# Side-chain swaps in a minibinder against regulator of microtubule dynamics protein 1

The target was regulator of microtubule dynamics protein 1 from *Caenorhabditis elegans*.

Target sequence: MESFATSDKLFESREFVKGLEELKKRREDGEMTCDLLWRMCRFCHELSTTMSGEQRRKMLIEGRDYGLEAMDLDPSSFLAAKWTAIMFGLVVDQLPTKEKINDGGRLKDMLDKALELDPTDFALLHLRARFSYTIANLSWLERKAASMLYSEVPKATIDDALVDFKAAYNQNADWIENLLFLSKCHLAKKEKQQAREMLNKAIVLPAASSNDAQFVTECKSLLQKC

Starting binder sequence: SVEILLDEEKVERLYEYLLSLSDEESDEAIRRILGSVTSDPKKQFEILRIFLAYYLEGGDFEEYRDEIRRVLEQ

Here is the predicted structure of the unmutated complex.
Amino acid sequence: MESFATSDKLFESREFVKGLEELKKRREDGEMTCDLLWRMCRFCHELSTTMSGEQRRKMLIEGRDYGLEAMDLDPSSFLAAKWTAIMFGLVVDQLPTKEKINDGGRLKDMLDKALELDPTDFALLHLRARFSYTIANLSWLERKAASMLYSEVPKATIDDALVDFKAAYNQNADWIENLLFLSKCHLAKKEKQQAREMLNKAIVLPAASSNDAQFVTECKSLLQKC
Amino acid sequence: SVEILLDEEKVERLYEYLLSLSDEESDEAIRRILGSVTSDPKKQFEILRIFLAYYLEGGDFEEYRDEIRRVLEQ
């Protein structure tokens, strides 16, 4: 079994180009293991966060394909399942409407599989909650059109989303994005007090990124409605 | 009855109406509209496909209308 100490150190120091190139060399030399491939997938994920346009799309597809291959080699690997689901979802976001709808069921299956392997991963819990939230907000017209023209859309409710957002909260209570979506679910159910509690917690947390700042702004806007 | 599917403003209002209903109510409403337009189940199905495709994909309303008329005239 070959070591990943060097590539894991490169990941921790945020040397993602070097890390991916190191692992690509090993793959080119014939190493074909699940542990190699999900790490390559994870490097692609981090590299994609600084990219845009076609460059980003290609990196996302490259990472997704590494993840899918890792899953073929070891379907019981949690980390392969996790990074494959994350990257598959990011690629789906880039797809035309038809392919996006056709791949929705596969994404749901990947999220369910990953969470069967580790039911406590707060990132995956949040991601599955977001999936359920999106589906629950589709109209009959949107669901009927998609099902009749392309493929059947998975079923999900606001309650399905709320279960997973609460589970993510139990694992990471100080997560602004999760608190925002918890509040959105409570508002959809007309539960203003619970929404207000989540929003008030979110707006006093430190915003560590520009994304957090945007989420805090949305939280403040929603709080005016409570 | 046929006019609700052939007039652009009425088609847009029909989408809004269906969006305001529950799933079961929407299904019933569209079935009643299709039945009022034609009694032929094959035509009803094809008209529904054209109606839903226009909602999801958009495009030129005149092409949509010509497709509906073609199905009805078969």

Every structure and binding effect described here was computed, not measured.

## Binder helices 2, 4 and 5

The first mutant, Y15K/L56V, changed Tyr15 in helix 2 and Leu56 in helix 4. Neither had assignable contacts, because the starting design lacked a reliable placement on the target. Predicted binding went down. The mutant could not be placed either, so contacts offered no explanation, and the starting design remained the parent, the best design so far.

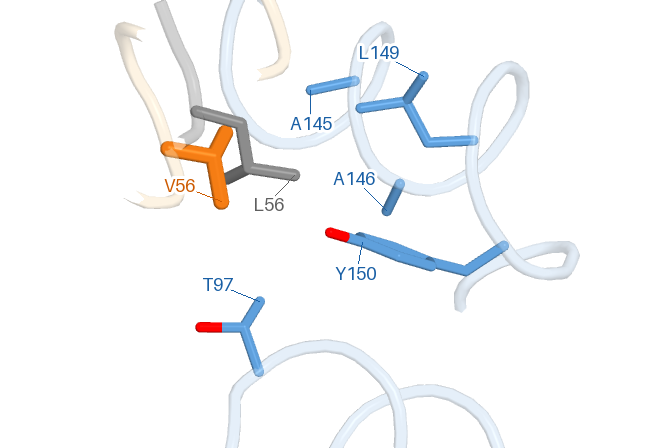
L56V, with the old side chain in gray, the new one in orange, and target residues including Ala145, Leu149 and Tyr150 in blue. Each close-up shows one of several predicted models, with close polar atoms joined by dashes; a bond that most other predictions lack is treated as absent in the text.

L14I moved the side-chain branch of Leu14 in helix 2, which likewise had no known partner. In the prediction, this mutant seemed to bind about as strongly as the parent. Ile14 made no lasting contact with the target, and the swap was dropped.

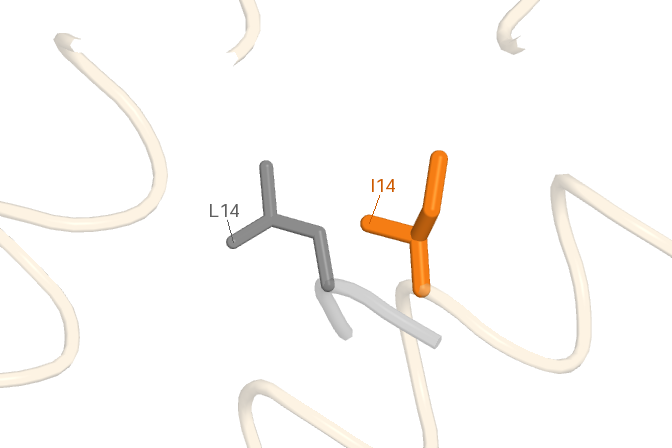
L14I, with no target residue near enough to be drawn.

L48F put an aromatic ring in place of Leu48 in helix 4 of the still unplaced binder. Its computed affinity came out even with the parent's. The larger side chain did not settle the binding position and was not kept.

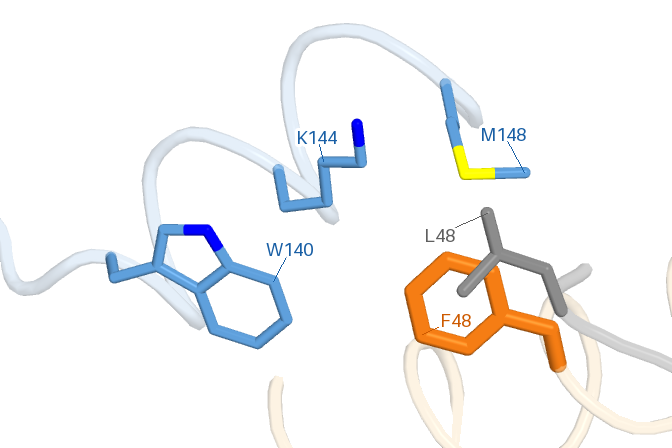
L48F with target residues Trp140, Lys144 and Met148.

E63P replaced Glu63 in helix 5, another residue without defined contacts. Checked in silico, it looked like an upgrade, and it became the parent. The binder now had a defined position, although Pro63 itself had no stable contact with the target. Proline restricts the backbone, so it may have helped indirectly by shaping the binder.

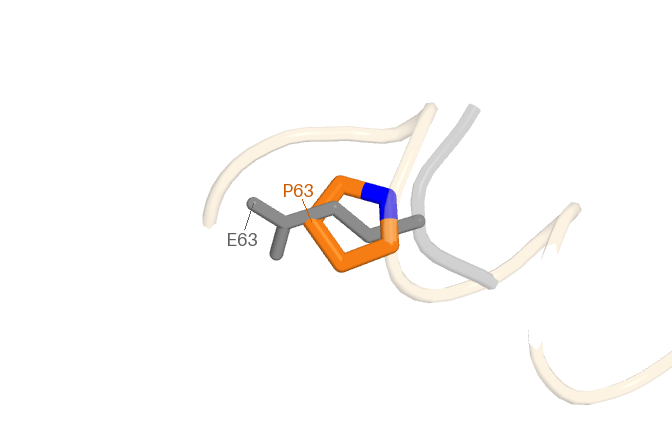
E63P, with no target residue within drawing range.

## Binder helices 3 and 4 along the target's helical surface

Y55W enlarged Tyr55 in helix 4, which rested against target Leu141. Modelled binding remained comparable. Trp55 kept that contact and reached target Thr97, Glu142 and Ala145, but binder Asp23 and Asp27 came away from target Trp140. The gains and losses may have cancelled, and tyrosine stayed.

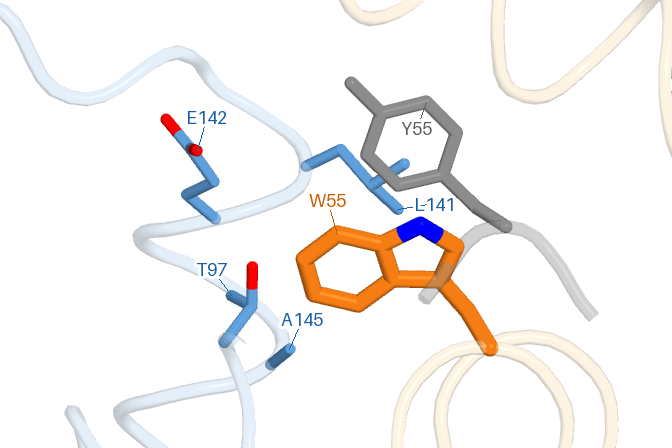
Y55W with target residues Thr97, Leu141, Glu142 and Ala145.

D23W/F45I changed Asp23 in helix 3, which touched target Trp140 and formed a salt bridge with target Arg143, and Phe45 in helix 4, which lay against target Met148. Adding the pair was predicted to make binding far weaker. The mutant had no dependable placement and was discarded. Losing either the charge pair or the aromatic packing could have been responsible.

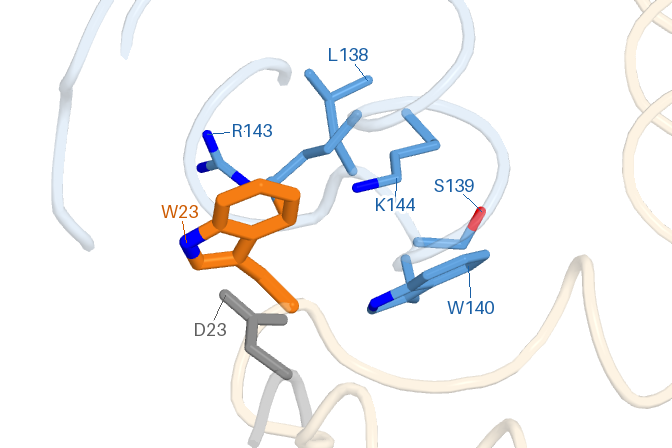
D23W with target residues including Trp140, Arg143 and Lys144.

L52V shortened Leu52 in helix 4, which sat against target Lys144, Ala145 and Met148. Predicted binding moved in neither direction. Val52 no longer reached Met148, and other helix 4 residues lost contacts with target Leu149 and Tyr150. New contacts, including a salt bridge from binder Asp27 to target Lys144, perhaps compensated. Leucine was retained.

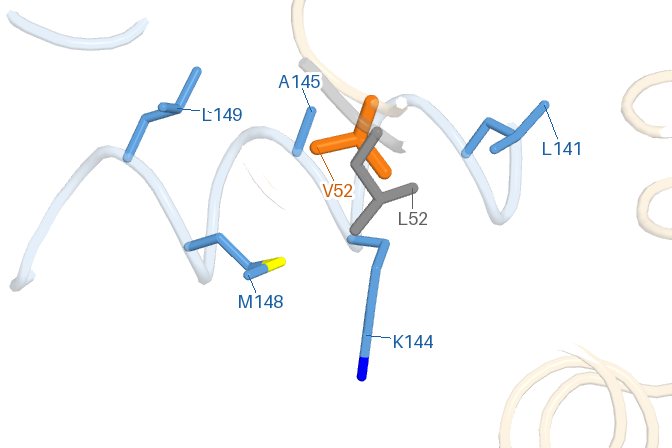
L52V with target residues including Lys144, Ala145 and Met148.

D23W/A53Q again removed the salt-bridging Asp23, this time along with Ala53 in helix 4, which touched target Leu149. The modelled mutant seemed to bind less strongly than the parent. It could not be placed reliably and was set aside. Suspicion fell on Trp23, shared with D23W/F45I, although that swap was never tested alone.

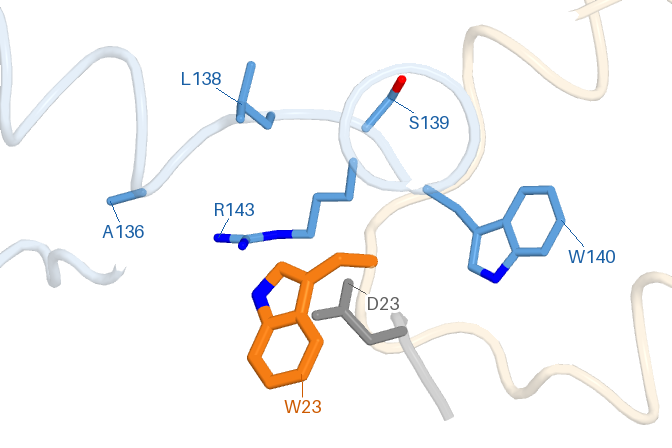
D23W with target residues including Ser139, Trp140 and Arg143.

## Around target Trp140 and Leu141

L19Q put a polar amide in place of Leu19 in helix 2, a neighbor of target Leu141. Set against the parent, its predicted affinity came out level. The binder shifted, bringing its Gln19, Tyr15 and Leu18 against target Trp140 in place of its Asp23, Asp27 and Ile30. One arrangement apparently served as well as the other, and the parent was unchanged.

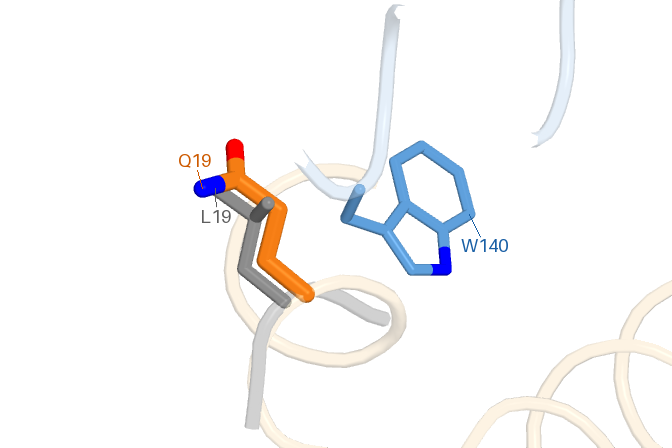
L19Q with target Trp140, the old binder overlaid on the new pose.

S26F introduced a large ring at Ser26 in helix 3, which touched only target Trp140. The computation pointed to better binding, and the swap joined E63P in the parent. Phe26 lay against target Trp140, Leu141 and Lys144, probably burying nonpolar surface that serine was too small to cover. Binder Asp23 traded its salt bridge with target Arg143 for one with Lys144, which also paired with binder Asp27. Binder Leu19 gained a backbone hydrogen bond to target Trp140.

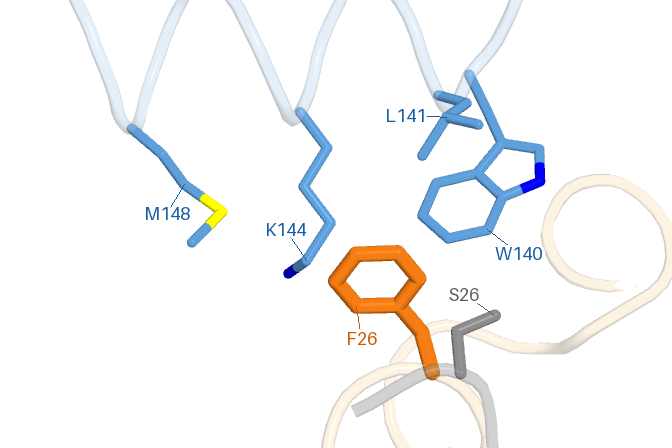
S26F with target Trp140, Leu141, Lys144 and Met148, the old binder overlaid on the new pose.

Y15R placed a positive charge at Tyr15 in helix 2, which by now only grazed target Leu141. Predicted binding deteriorated sharply, and the swap was rejected. The binder lost its defined position, which so faint a contact did not explain. Tyrosine may have supported the binder's own fold, a reading compatible with the earlier decline of Y15K/L56V.

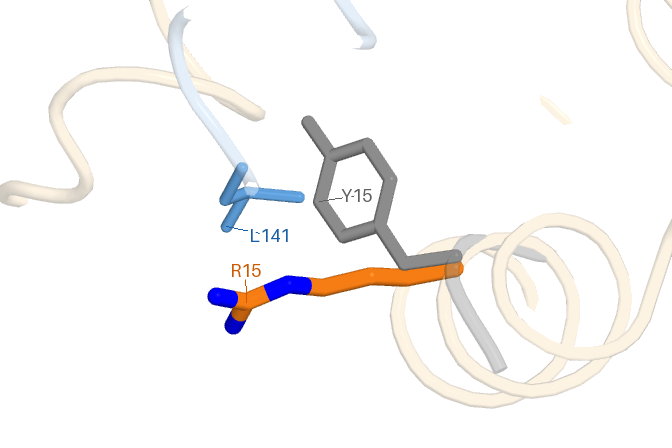
Y15R with target Leu141, the old binder overlaid on the new pose.

L19E/E62S changed Leu19, with its backbone bond to target Trp140 and its packing against Leu141, and Glu62 in helix 5, which had no regular target partner. Together the swaps were expected to make binding slightly tighter, and both were carried forward. Glu19 kept leucine's contacts and Ser62 gained none, so the contacts revealed neither the reason nor which swap mattered.

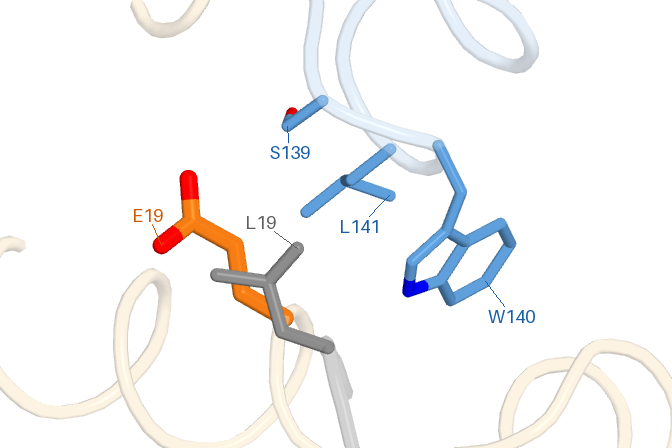
L19E with target residues Ser139, Trp140 and Leu141.

## From target Tyr150 back to Trp140 and Lys144

L56V, now on its own, trimmed Leu56 in helix 4, which nestled among target Glu142, Ala145, Ala146 and Tyr150. The direction of predicted binding was downward. Of those partners Val56 reached only Ala145, suggesting that leucine's length was needed to fill the space. Valine also favors helices less. The parent kept Leu56.

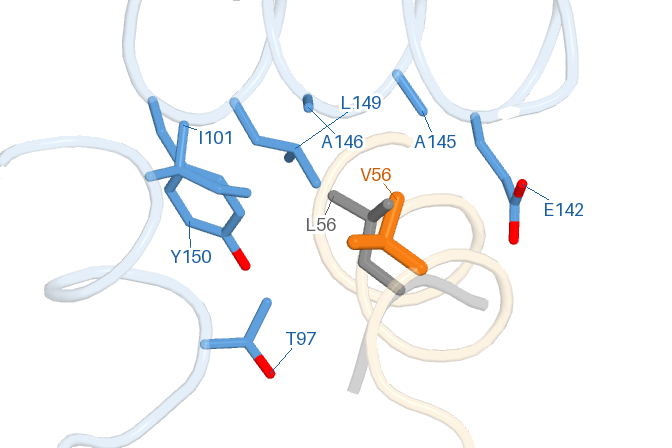
L56V with target residues including Glu142, Ala145, Ala146 and Tyr150.

E19A cut Glu19, the helix 2 partner of target Trp140 and Leu141, back to a methyl group. This mutant appeared in the model to bind more weakly than the parent and was not adopted. Ala19 preserved the local contacts, but binder Tyr55 lost its hydrogen bond to target Ser139, and binder Glu57 left target Thr97. Since leucine, glutamine and glutamate had all been tolerated here, side-chain length may have helped seat the binder.

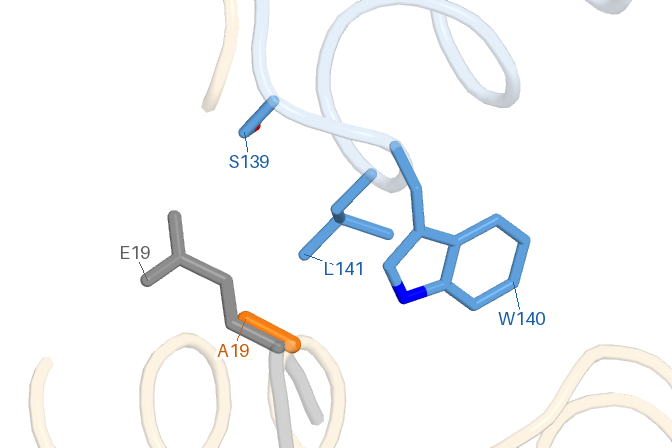
E19A with target residues Ser139, Trp140 and Leu141.

D23M exchanged Asp23 in helix 3, salt-bridged to target Lys144, for an uncharged side chain. Its computed affinity fell behind the parent's. Met23 leaned on target Trp140 instead, and among other rearrangements binder Glu19 lost its backbone bond to that residue. Nonpolar packing was probably a poor substitute for the charge pair, in keeping with both Trp23 mutants. Aspartate stayed.

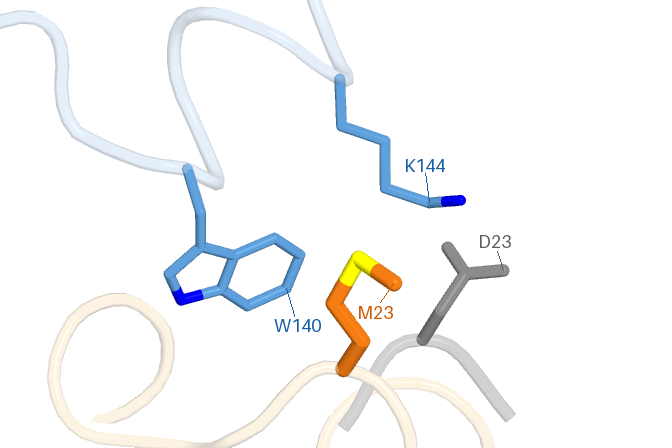
D23M with target residues Trp140 and Lys144.

## The whole interface

The best design was L19E/S26F/E62S/E63P. It was predicted to bind far better than the starting design, with moderate confidence in the modelled interface.

Final binder sequence: SVEILLDEEKVERLYEYLESLSDEEFDEAIRRILGSVTSDPKKQFEILRIFLAYYLEGGDFSPYRDEIRRVLEQ

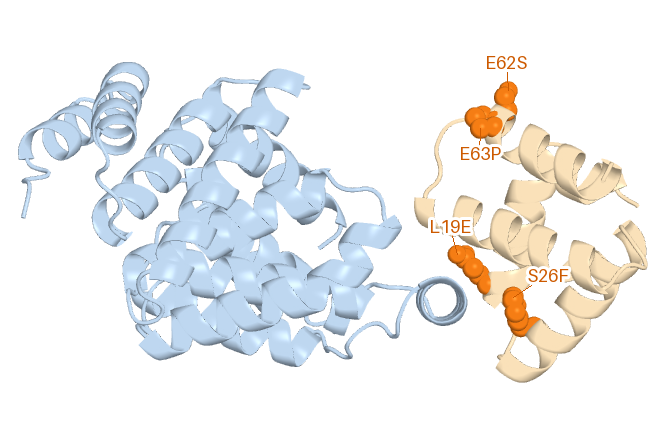
The whole final complex, with the target in pale blue, the binder in pale orange, and side chains changed from the start as orange spheres.

The predictions favored a binder that covered the target's Trp140 to Tyr150 stretch with nonpolar side chains flanked by polar contacts. At one end, they favored an aromatic ring at binder position 26 against target Trp140, Leu141 and Lys144, an acid at 23 to pair with that lysine, and something longer than alanine at 19. Binder Glu19 and Leu21 added backbone hydrogen bonds to Trp140.

In binder helix 4, the preference was for leucine at 56, long enough to reach target Ala146 and Tyr150. Binder Arg49 and Leu52 covered target Leu149, while binder Tyr55 and Glu57 hydrogen-bonded to target Ser139 and Tyr150, respectively. Valine at 52 and tryptophan at 55 were tolerated in an earlier parent without predicted gain, and proline was favored at 63, outside the contact surface.

The predictions argued against shortening binder residues 19 or 56, replacing Asp23 with a nonpolar side chain, or putting a positive charge in place of Tyr15.